# Mutations in a minibinder against a WYL domain-containing protein

The target was a WYL domain-containing protein from Sphingomonadaceae.

Target sequence: MTDAKIILQAIANNQCIVVTYNRMQLKLAPHILYSRHGAPFLDAVAVEREGKELSDPRLGTFKLAGLQDVAIIERSFKFMIGFDASDPKYAEAPAD

Starting binder sequence: MTILERLQKEFEEKLKKAPDAEKGYEELVVEYAVKVLRNVRLGKLTKEDVAEFVDFITKIKKEIDQ

The two are predicted to dock like this:
Amino acid sequence: MTDAKIILQAIANNQCIVVTYNRMQLKLAPHILYSRHGAPFLDAVAVEREGKELSDPRLGTFKLAGLQDVAIIERSFKFMIGFDASDPKYAEAPAD
Amino acid sequence: MTILERLQKEFEEKLKKAPDAEKGYEELVVEYAVKVLRNVRLGKLTKEDVAEFVDFITKIKKEIDQ
Repeated sequence: MTDAKIILQAIANNQCIVVTYNRMQLKLAPHILYSRHGAPFLDAVAVEREGKELSDPRLGTFKLAGLQDVAIIERSFKFMIGFDASDPKYAEAPAD
Repeated sequence: MTILERLQKEFEEKLKKAPDAEKGYEELVVEYAVKVLRNVRLGKLTKEDVAEFVDFITKIKKEIDQ
């Protein structure tokens, strides 16, 4: 809940976040929050894992409920080239 | 009425109808974060509008907690 607010602010200000996900510390460039099958998700580019810079940035999908220790950090990002917020996967769908 | 004012009003109205204010708040923050970000990507809201929305939901959380 508080996490969605922090993530919204980070996306708007092009700021990376640090999270714990599957017991790993990640630094993410958050791109978009969306709902899928009634659950909230974050698509973000992982830029660091356990303190190590990642050399092959890729857009990943993260379930919000699996994120812990979310905080904005002093690292800016640019949206990934080719990122398409109009992709049908981001369209609101009724929960069934 | 502005797009931001409409979204804020909708948030408040839905929250008042929620049977559990704390759970309702949590769900609505996600729903409206998605809507706000869509409008930013479409060029209909600005970065400042997002900051204003964040301030708005923060104020509402404080009211729920008290």

All structures and binding changes described here were predicted by computation, not measured.

## Val54Arg

In the starting design, which served as the first baseline, Val54 of binder helix 3 rested against target Lys5 and Leu8. The predicted grip of the Val54Arg mutant loosened greatly, and the mutation was discarded. No reliable binding arrangement emerged. A long, positive side chain probably suited neither the nonpolar leucine nor the like-charged lysine.

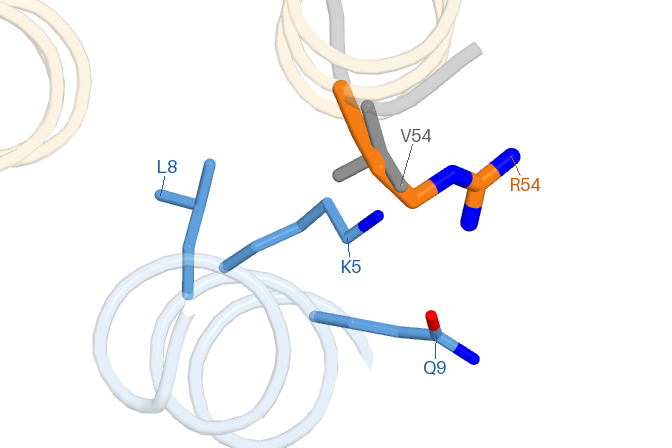
Val54Arg near target Lys5, Leu8 and Gln9, with the old side chain in gray, the new one in orange and target residues in blue. In every panel, a dashed line is a polar contact in that particular model; the text goes by what most predictions agree on, which may be fewer bonds.

## Ala33Tyr

Ala33, on binder helix 2, lay against target Leu8. Ala33Tyr was predicted to be a major setback and was not kept. The mutant could not be placed on the target with confidence, perhaps because a phenol ring needs far more room than a methyl group.

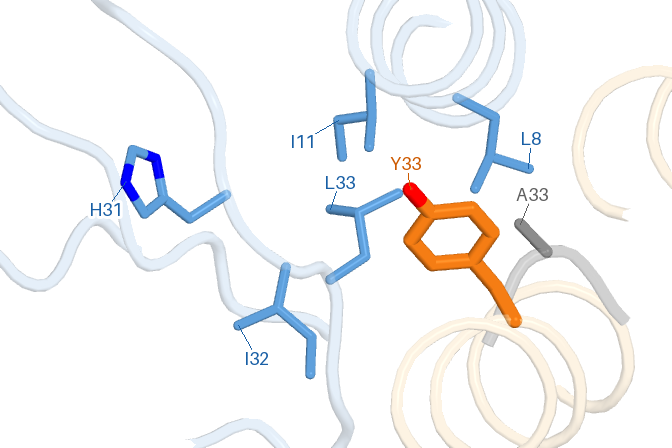
Ala33Tyr with target Leu8, Ile11, His31, Ile32 and Leu33.

## Ala33Pro

Ala33Pro replaced the same methyl contact with target Leu8. Computed binding was much weakened relative to the baseline, so alanine stayed. Again there was no dependable model of the complex. Proline lacks the amide hydrogen needed for helical hydrogen bonding and may have distorted helix 2.

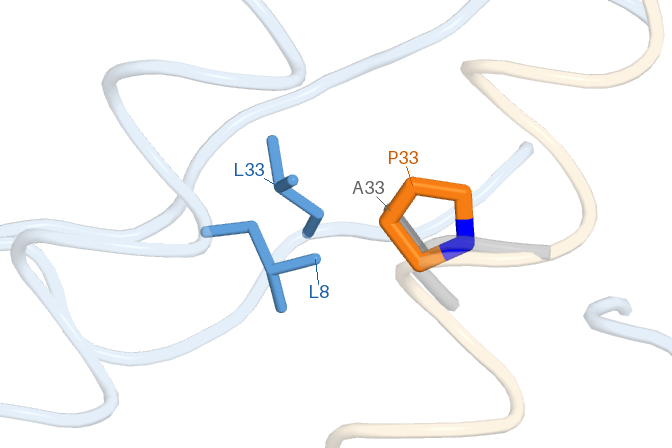
Ala33Pro beside target Leu8 and Leu33.

## Ala33Val

Ala33Val added two methyl groups to the binder side chain facing target Leu8. After this mutation the binder was expected to bind far more tightly, and the mutant became the baseline.

Val33 touched both Ala4 and Leu8 on the target helix. Elsewhere, binder Val30 reached target Leu64, binder Arg41 reached target Ile32, and binder Val54 traded target Leu8 for Gln9. Valine probably filled space that alanine had left empty, without the bulk of tyrosine or the backbone penalty of proline.

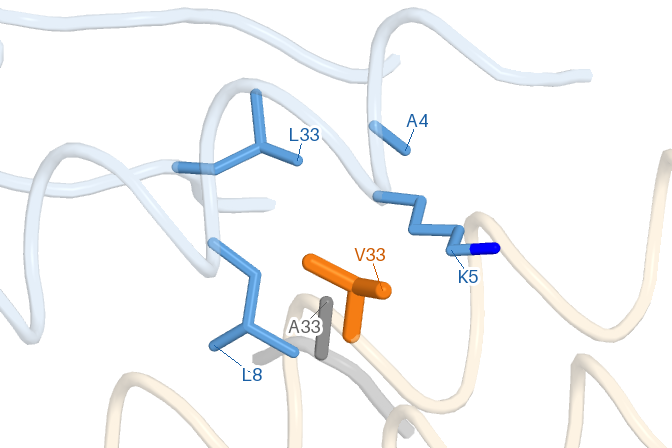
Ala33Val among target Ala4, Lys5, Leu8 and Leu33.

## Val34Phe

Binder Val34 sat on Leu33 and Tyr34 of a target strand. With Val34Phe the modelled grip slackened sharply, and the baseline stood. No trustworthy complex was obtained. The helix may have lain too close to the strand to admit an aromatic ring.

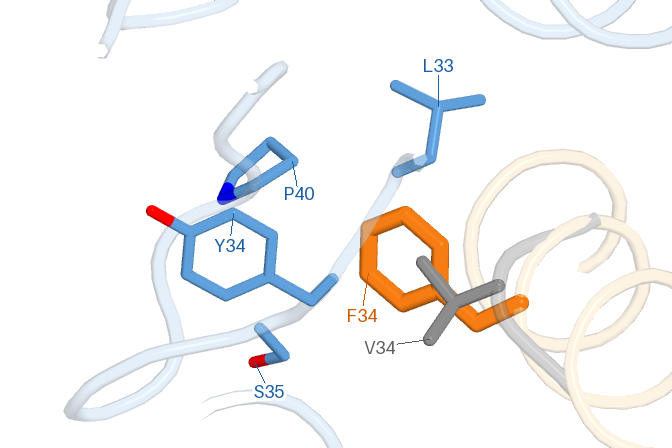
Val34Phe with target Leu33, Tyr34, Ser35 and Pro40.

## Phe53Leu

Phe53, on binder helix 3, only grazed target Leu8 in the baseline. Phe53Leu was predicted to be a severe setback and was dropped. Leucine grazed the same residue, while binder Arg41 lost target Ile32. These small differences hardly explained the result; the ring may have helped hold the binder's own helices in position.

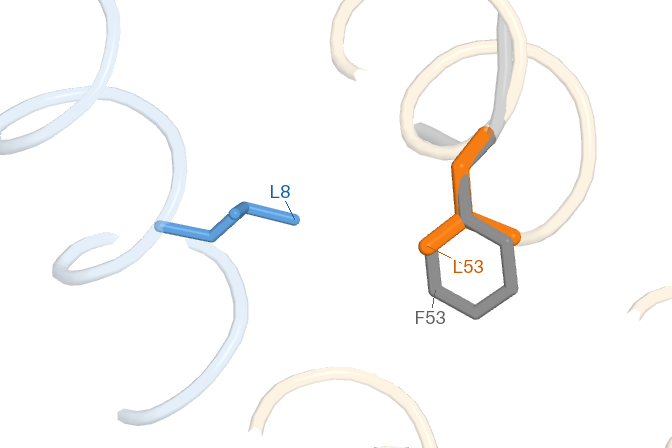
Phe53Leu near target Leu8.

## Val33Ser

Binder Val33 covered target Ala4 and Leu8. Computed binding of Val33Ser was greatly weakened relative to the baseline, and valine was retained. Serine merely brushed target Ala4, Leu8 and Leu33, and the contacts of binder Val30 with target Leu64 and binder Arg41 with target Phe83 disappeared. Small and polar, serine presumably left this hydrophobic site underfilled.

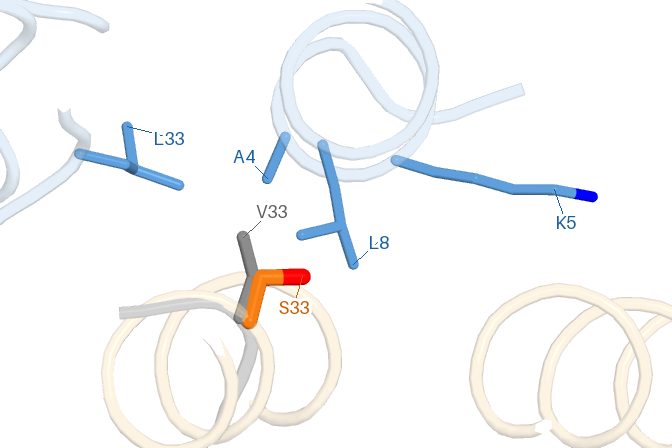
Val33Ser among target Ala4, Lys5, Leu8 and Leu33.

## Arg38Trp

Arg38, on binder helix 2, lay against Tyr90 and Ala91 near the end of the target sequence. After Arg38Trp the binder was expected to bind much more loosely, so the mutation was set aside.

Tryptophan touched target Ala91 and Pro94, and the binder shifted. Binder Val34 and Lys35 also met target Pro94, and binder Val29 met target Thr2. However, binder Arg41 lost target Phe79 and Phe83, and binder Glu26 lost target Met1. The rigid indole apparently drew the binder toward peripheral contacts at the expense of more useful ones.

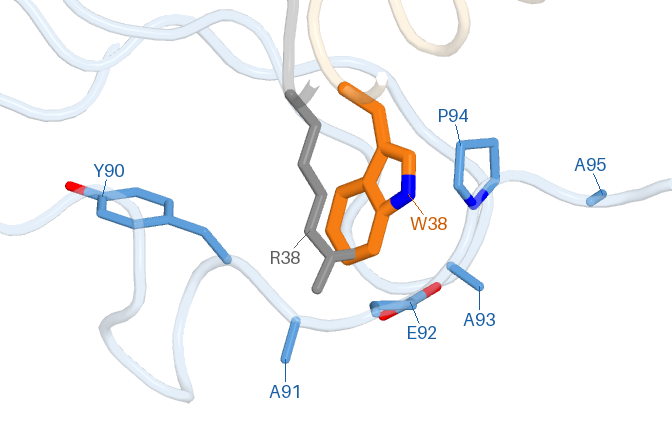
Arg38Trp beside the target segment from Tyr90 to Ala95.

## Leu37Phe

Binder Leu37 bridged the target's helix, at Leu8 and Ile11, and its strand, at Leu33. The predicted grip of the Leu37Phe mutant was far looser, and leucine stayed. The ring kept target Ile11 and reached His31 and Ile32, but gave up Leu8 and Leu33. Binder Val30 also lost target Leu64, and binder Arg41 lost target Ile32. A flat ring seemed the wrong shape to engage both leucines.

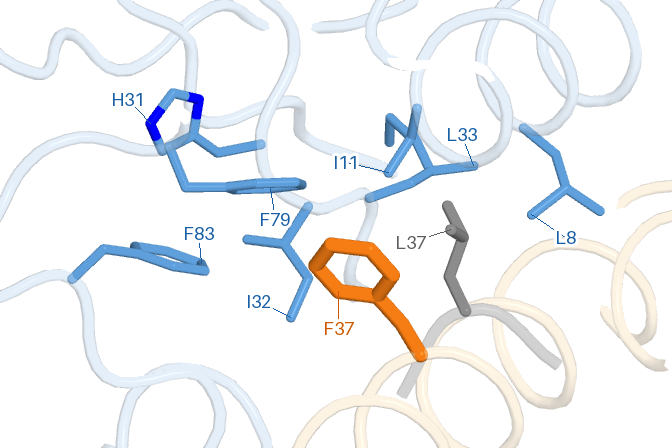
Leu37Phe with target Leu8, Ile11, His31, Ile32, Leu33, Phe79 and Phe83.

## Glu10Ser

Glu10, on binder helix 1, had no lasting contact with the target. Glu10Ser was predicted to be a wash and was not adopted. Serine made no steady contact either, although binder Val36 gained target Leu8 and binder Arg41 lost target Phe83. The position probably lay too far from the interface to matter much.

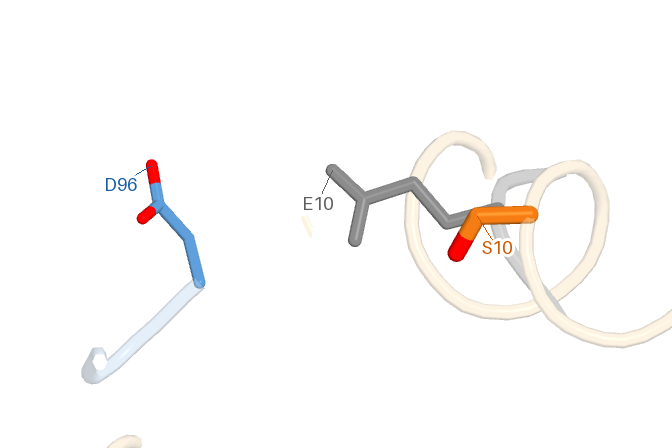
Glu10Ser shown with target Asp96.

## Leu37Ile

Leu37Ile moved the branch point of the binder side chain that touched target Leu8, Ile11 and Leu33. Computed binding improved relative to the baseline, and this mutant, which also carried Ala33Val, took its place.

Isoleucine kept all three partners and added target Ile32. Binder Val36 gained target Leu8 and binder Arg41 gained target Ile11, while binder Glu26, Val30 and Arg41 lost target Met1, Leu64 and Ala85, respectively. Since the two isomers are equal in size, shape was the likely cause: isoleucine reached further along the strand without, like phenylalanine, abandoning the leucines.

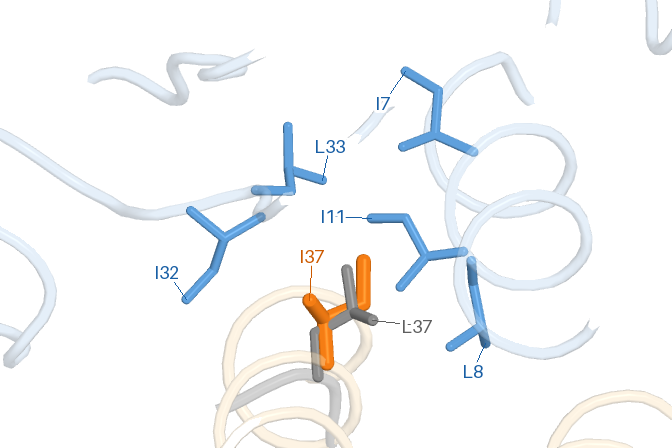
Leu37Ile among target Ile7, Leu8, Ile11, Ile32 and Leu33.

## Leu42Lys

Binder Leu42 leaned on Ala85 and Ser86 in a target loop. After Leu42Lys the binder was expected to bind far more loosely, and the baseline was kept. Lysine only skimmed target Ser86. Binder Arg41 gained target Ala85 but lost Ile11 and a hydrogen bond to the His31 backbone, and binder Arg38 lost target Ala91. A flexible, charged side chain probably covered the loop poorly and unsettled the neighboring arginines.

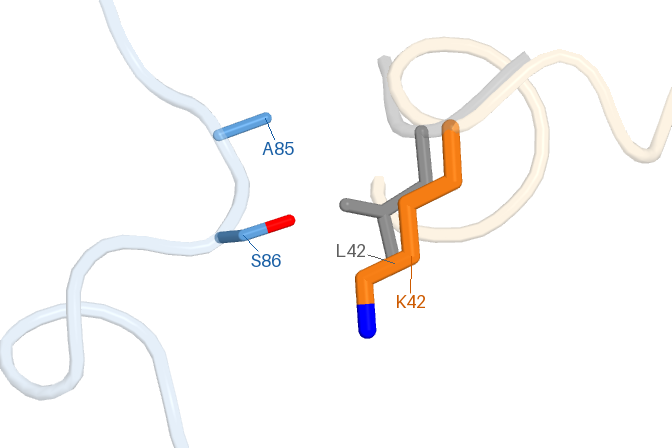
Leu42Lys beside target Ala85 and Ser86.

## Arg41Gly

Binder Arg41 lay against target Ile11, Ile32, Phe79 and Phe83 and hydrogen-bonded to the backbone of target His31. The modelled grip of Arg41Gly loosened, so arginine remained. Glycine made only a faint contact with target Ala85; on helix 3, binder Val54 gained target Lys5 and binder Lys47 lost target Asn13. The decline likely reflected the removal of both a long packing surface and a hydrogen-bond donor.

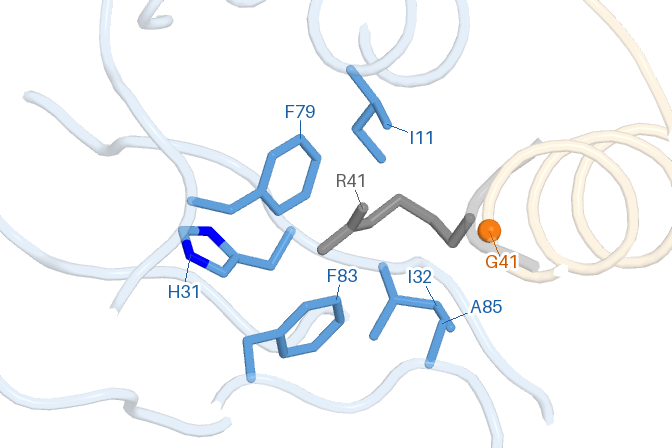
Arg41Gly with target Ile11, His31, Ile32, Phe79, Phe83 and Ala85.

## Phe53His

Phe53His put a smaller, more polar ring at the binder position that just reached target Leu8. It was predicted to be a setback and was rejected. Histidine had no steady target contact. Binder Val30 gained target Leu64, binder Val54 gained target Lys5 and Leu8, and binder Lys47 lost target Asn13. That leucine had fared worse still suggested that ring shape counted here alongside hydrophobicity.

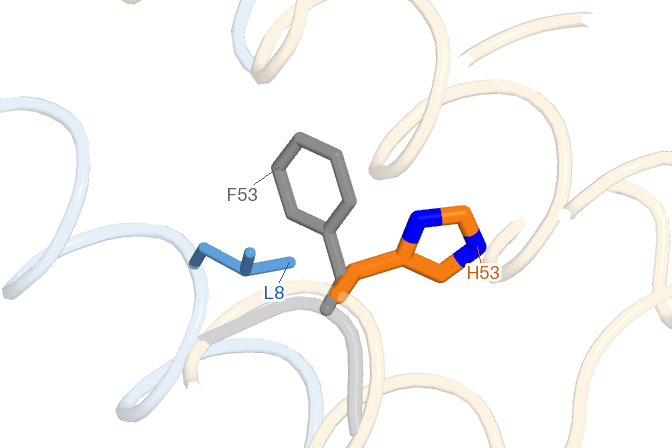
Phe53His near target Leu8.

## Val54Ile

In the current baseline, binder Val54 touched target Gln9. Computed binding of Val54Ile was essentially unchanged, and valine was left in place. Isoleucine contacted target Lys5 and Leu8 as well as Gln9, so a wider reach brought no evident benefit. The site appeared to accept either branched hydrophobic residue, though it had not accepted arginine.

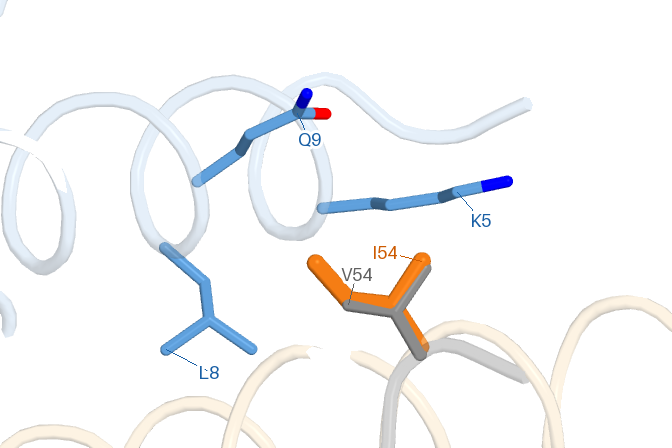
Val54Ile with target Lys5, Leu8 and Gln9.

## Phe53Tyr

Phe53Tyr added a hydroxyl to the binder ring at the edge of target Leu8. The mutant was expected to bind about as before and was not carried forward. Tyrosine made the same glancing contact, and binder Lys47 lost target Asn13. Of the replacements at this position, only tyrosine preserved the six-membered ring, consistent with that ring having a structural role.

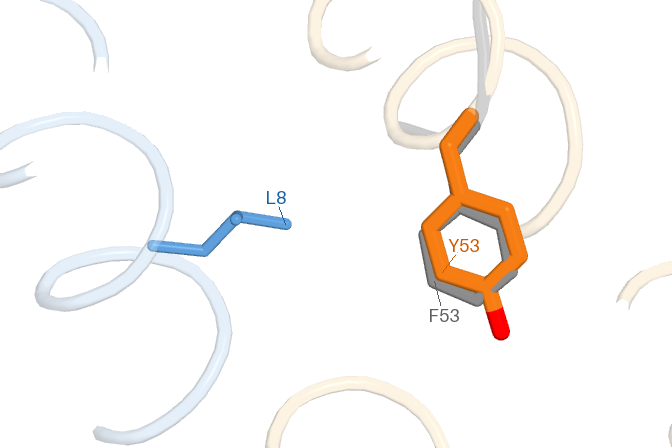
Phe53Tyr near target Leu8.

## Arg38Ala

Binder Arg38 now hydrogen-bonded to the backbone of target Tyr90 and rested on target Ala91. With Arg38Ala the predicted grip loosened, and the baseline held. Alanine made no lasting target contact, and binder Arg41 slipped from target Ile11 and Ile32 toward Ala85. Arginine seemed to offer a flexible reach to the target backbone that neither alanine nor tryptophan could match.

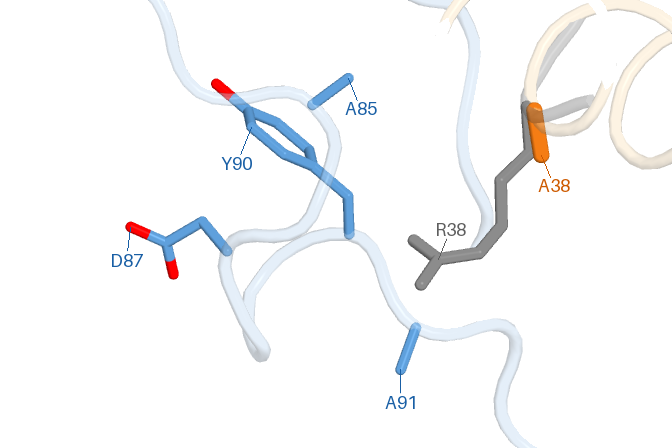
Arg38Ala with target Ala85, Asp87, Tyr90 and Ala91.

## Val36Trp

Val36, on binder helix 2, touched target Leu8. Val36Trp was predicted to be a large setback and was discarded. Tryptophan still contacted that leucine, as did binder Phe53, and binder Val30 gained target Leu64. However, binder Arg41 exchanged target Ile11 and Ile32 for Ala85, which binder Leu42 lost. The bulky indole may have nudged the end of helix 2 out of its seat.

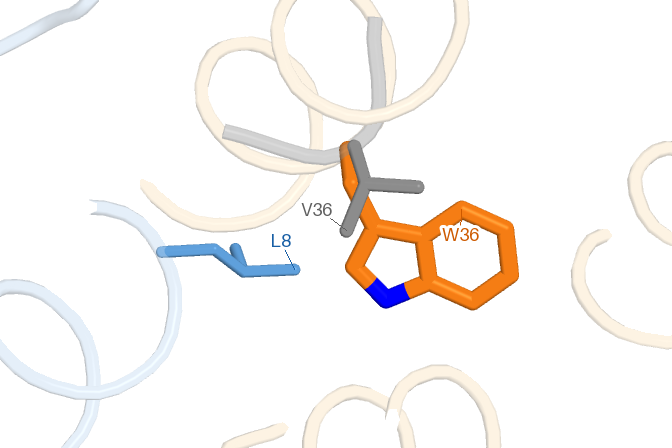
Val36Trp beside target Leu8.

## The final design and what the target favored

The best design was Ala33Val + Leu37Ile. It was predicted to bind far better than the starting design, with a confidently modelled interface.

Final binder sequence: MTILERLQKEFEEKLKKAPDAEKGYEELVVEYVVKVIRNVRLGKLTKEDVAEFVDFITKIKKEIDQ

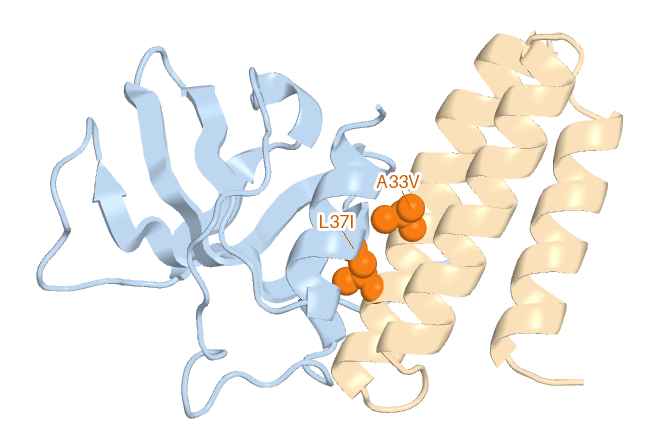
The whole final complex, with the target in pale blue, the binder in pale orange and the side chains that differ from the start as orange spheres.

The predictions favored compact, branched hydrophobic side chains on binder helix 2, facing the target's helix at Ala4, Leu8 and Ile11 and its strand from Ile32 to Tyr34. Valine suited binder positions 33, 34 and 36, and isoleucine suited position 37. Further along, they favored arginines at 38 and 41, which combined packing with hydrogen bonds to the target backbone at Tyr90 and His31, and leucine at 42 against the target loop.

On binder helix 3, position 53 called for phenylalanine or tyrosine despite little direct contact, and position 54 for valine or isoleucine. Binder Val30, Lys47, Val50, Ile57 and Thr58 completed the interface, the last hydrogen-bonding to target Lys5, but they were never varied.

The predictions disfavored aromatic rings at binder positions 33, 34, 36, 37 and 38, proline or serine at 33, positive charge at 42 or 54, and shortening either arginine. Both predicted gains came from small changes in the size or shape of side chains already touching target Leu8.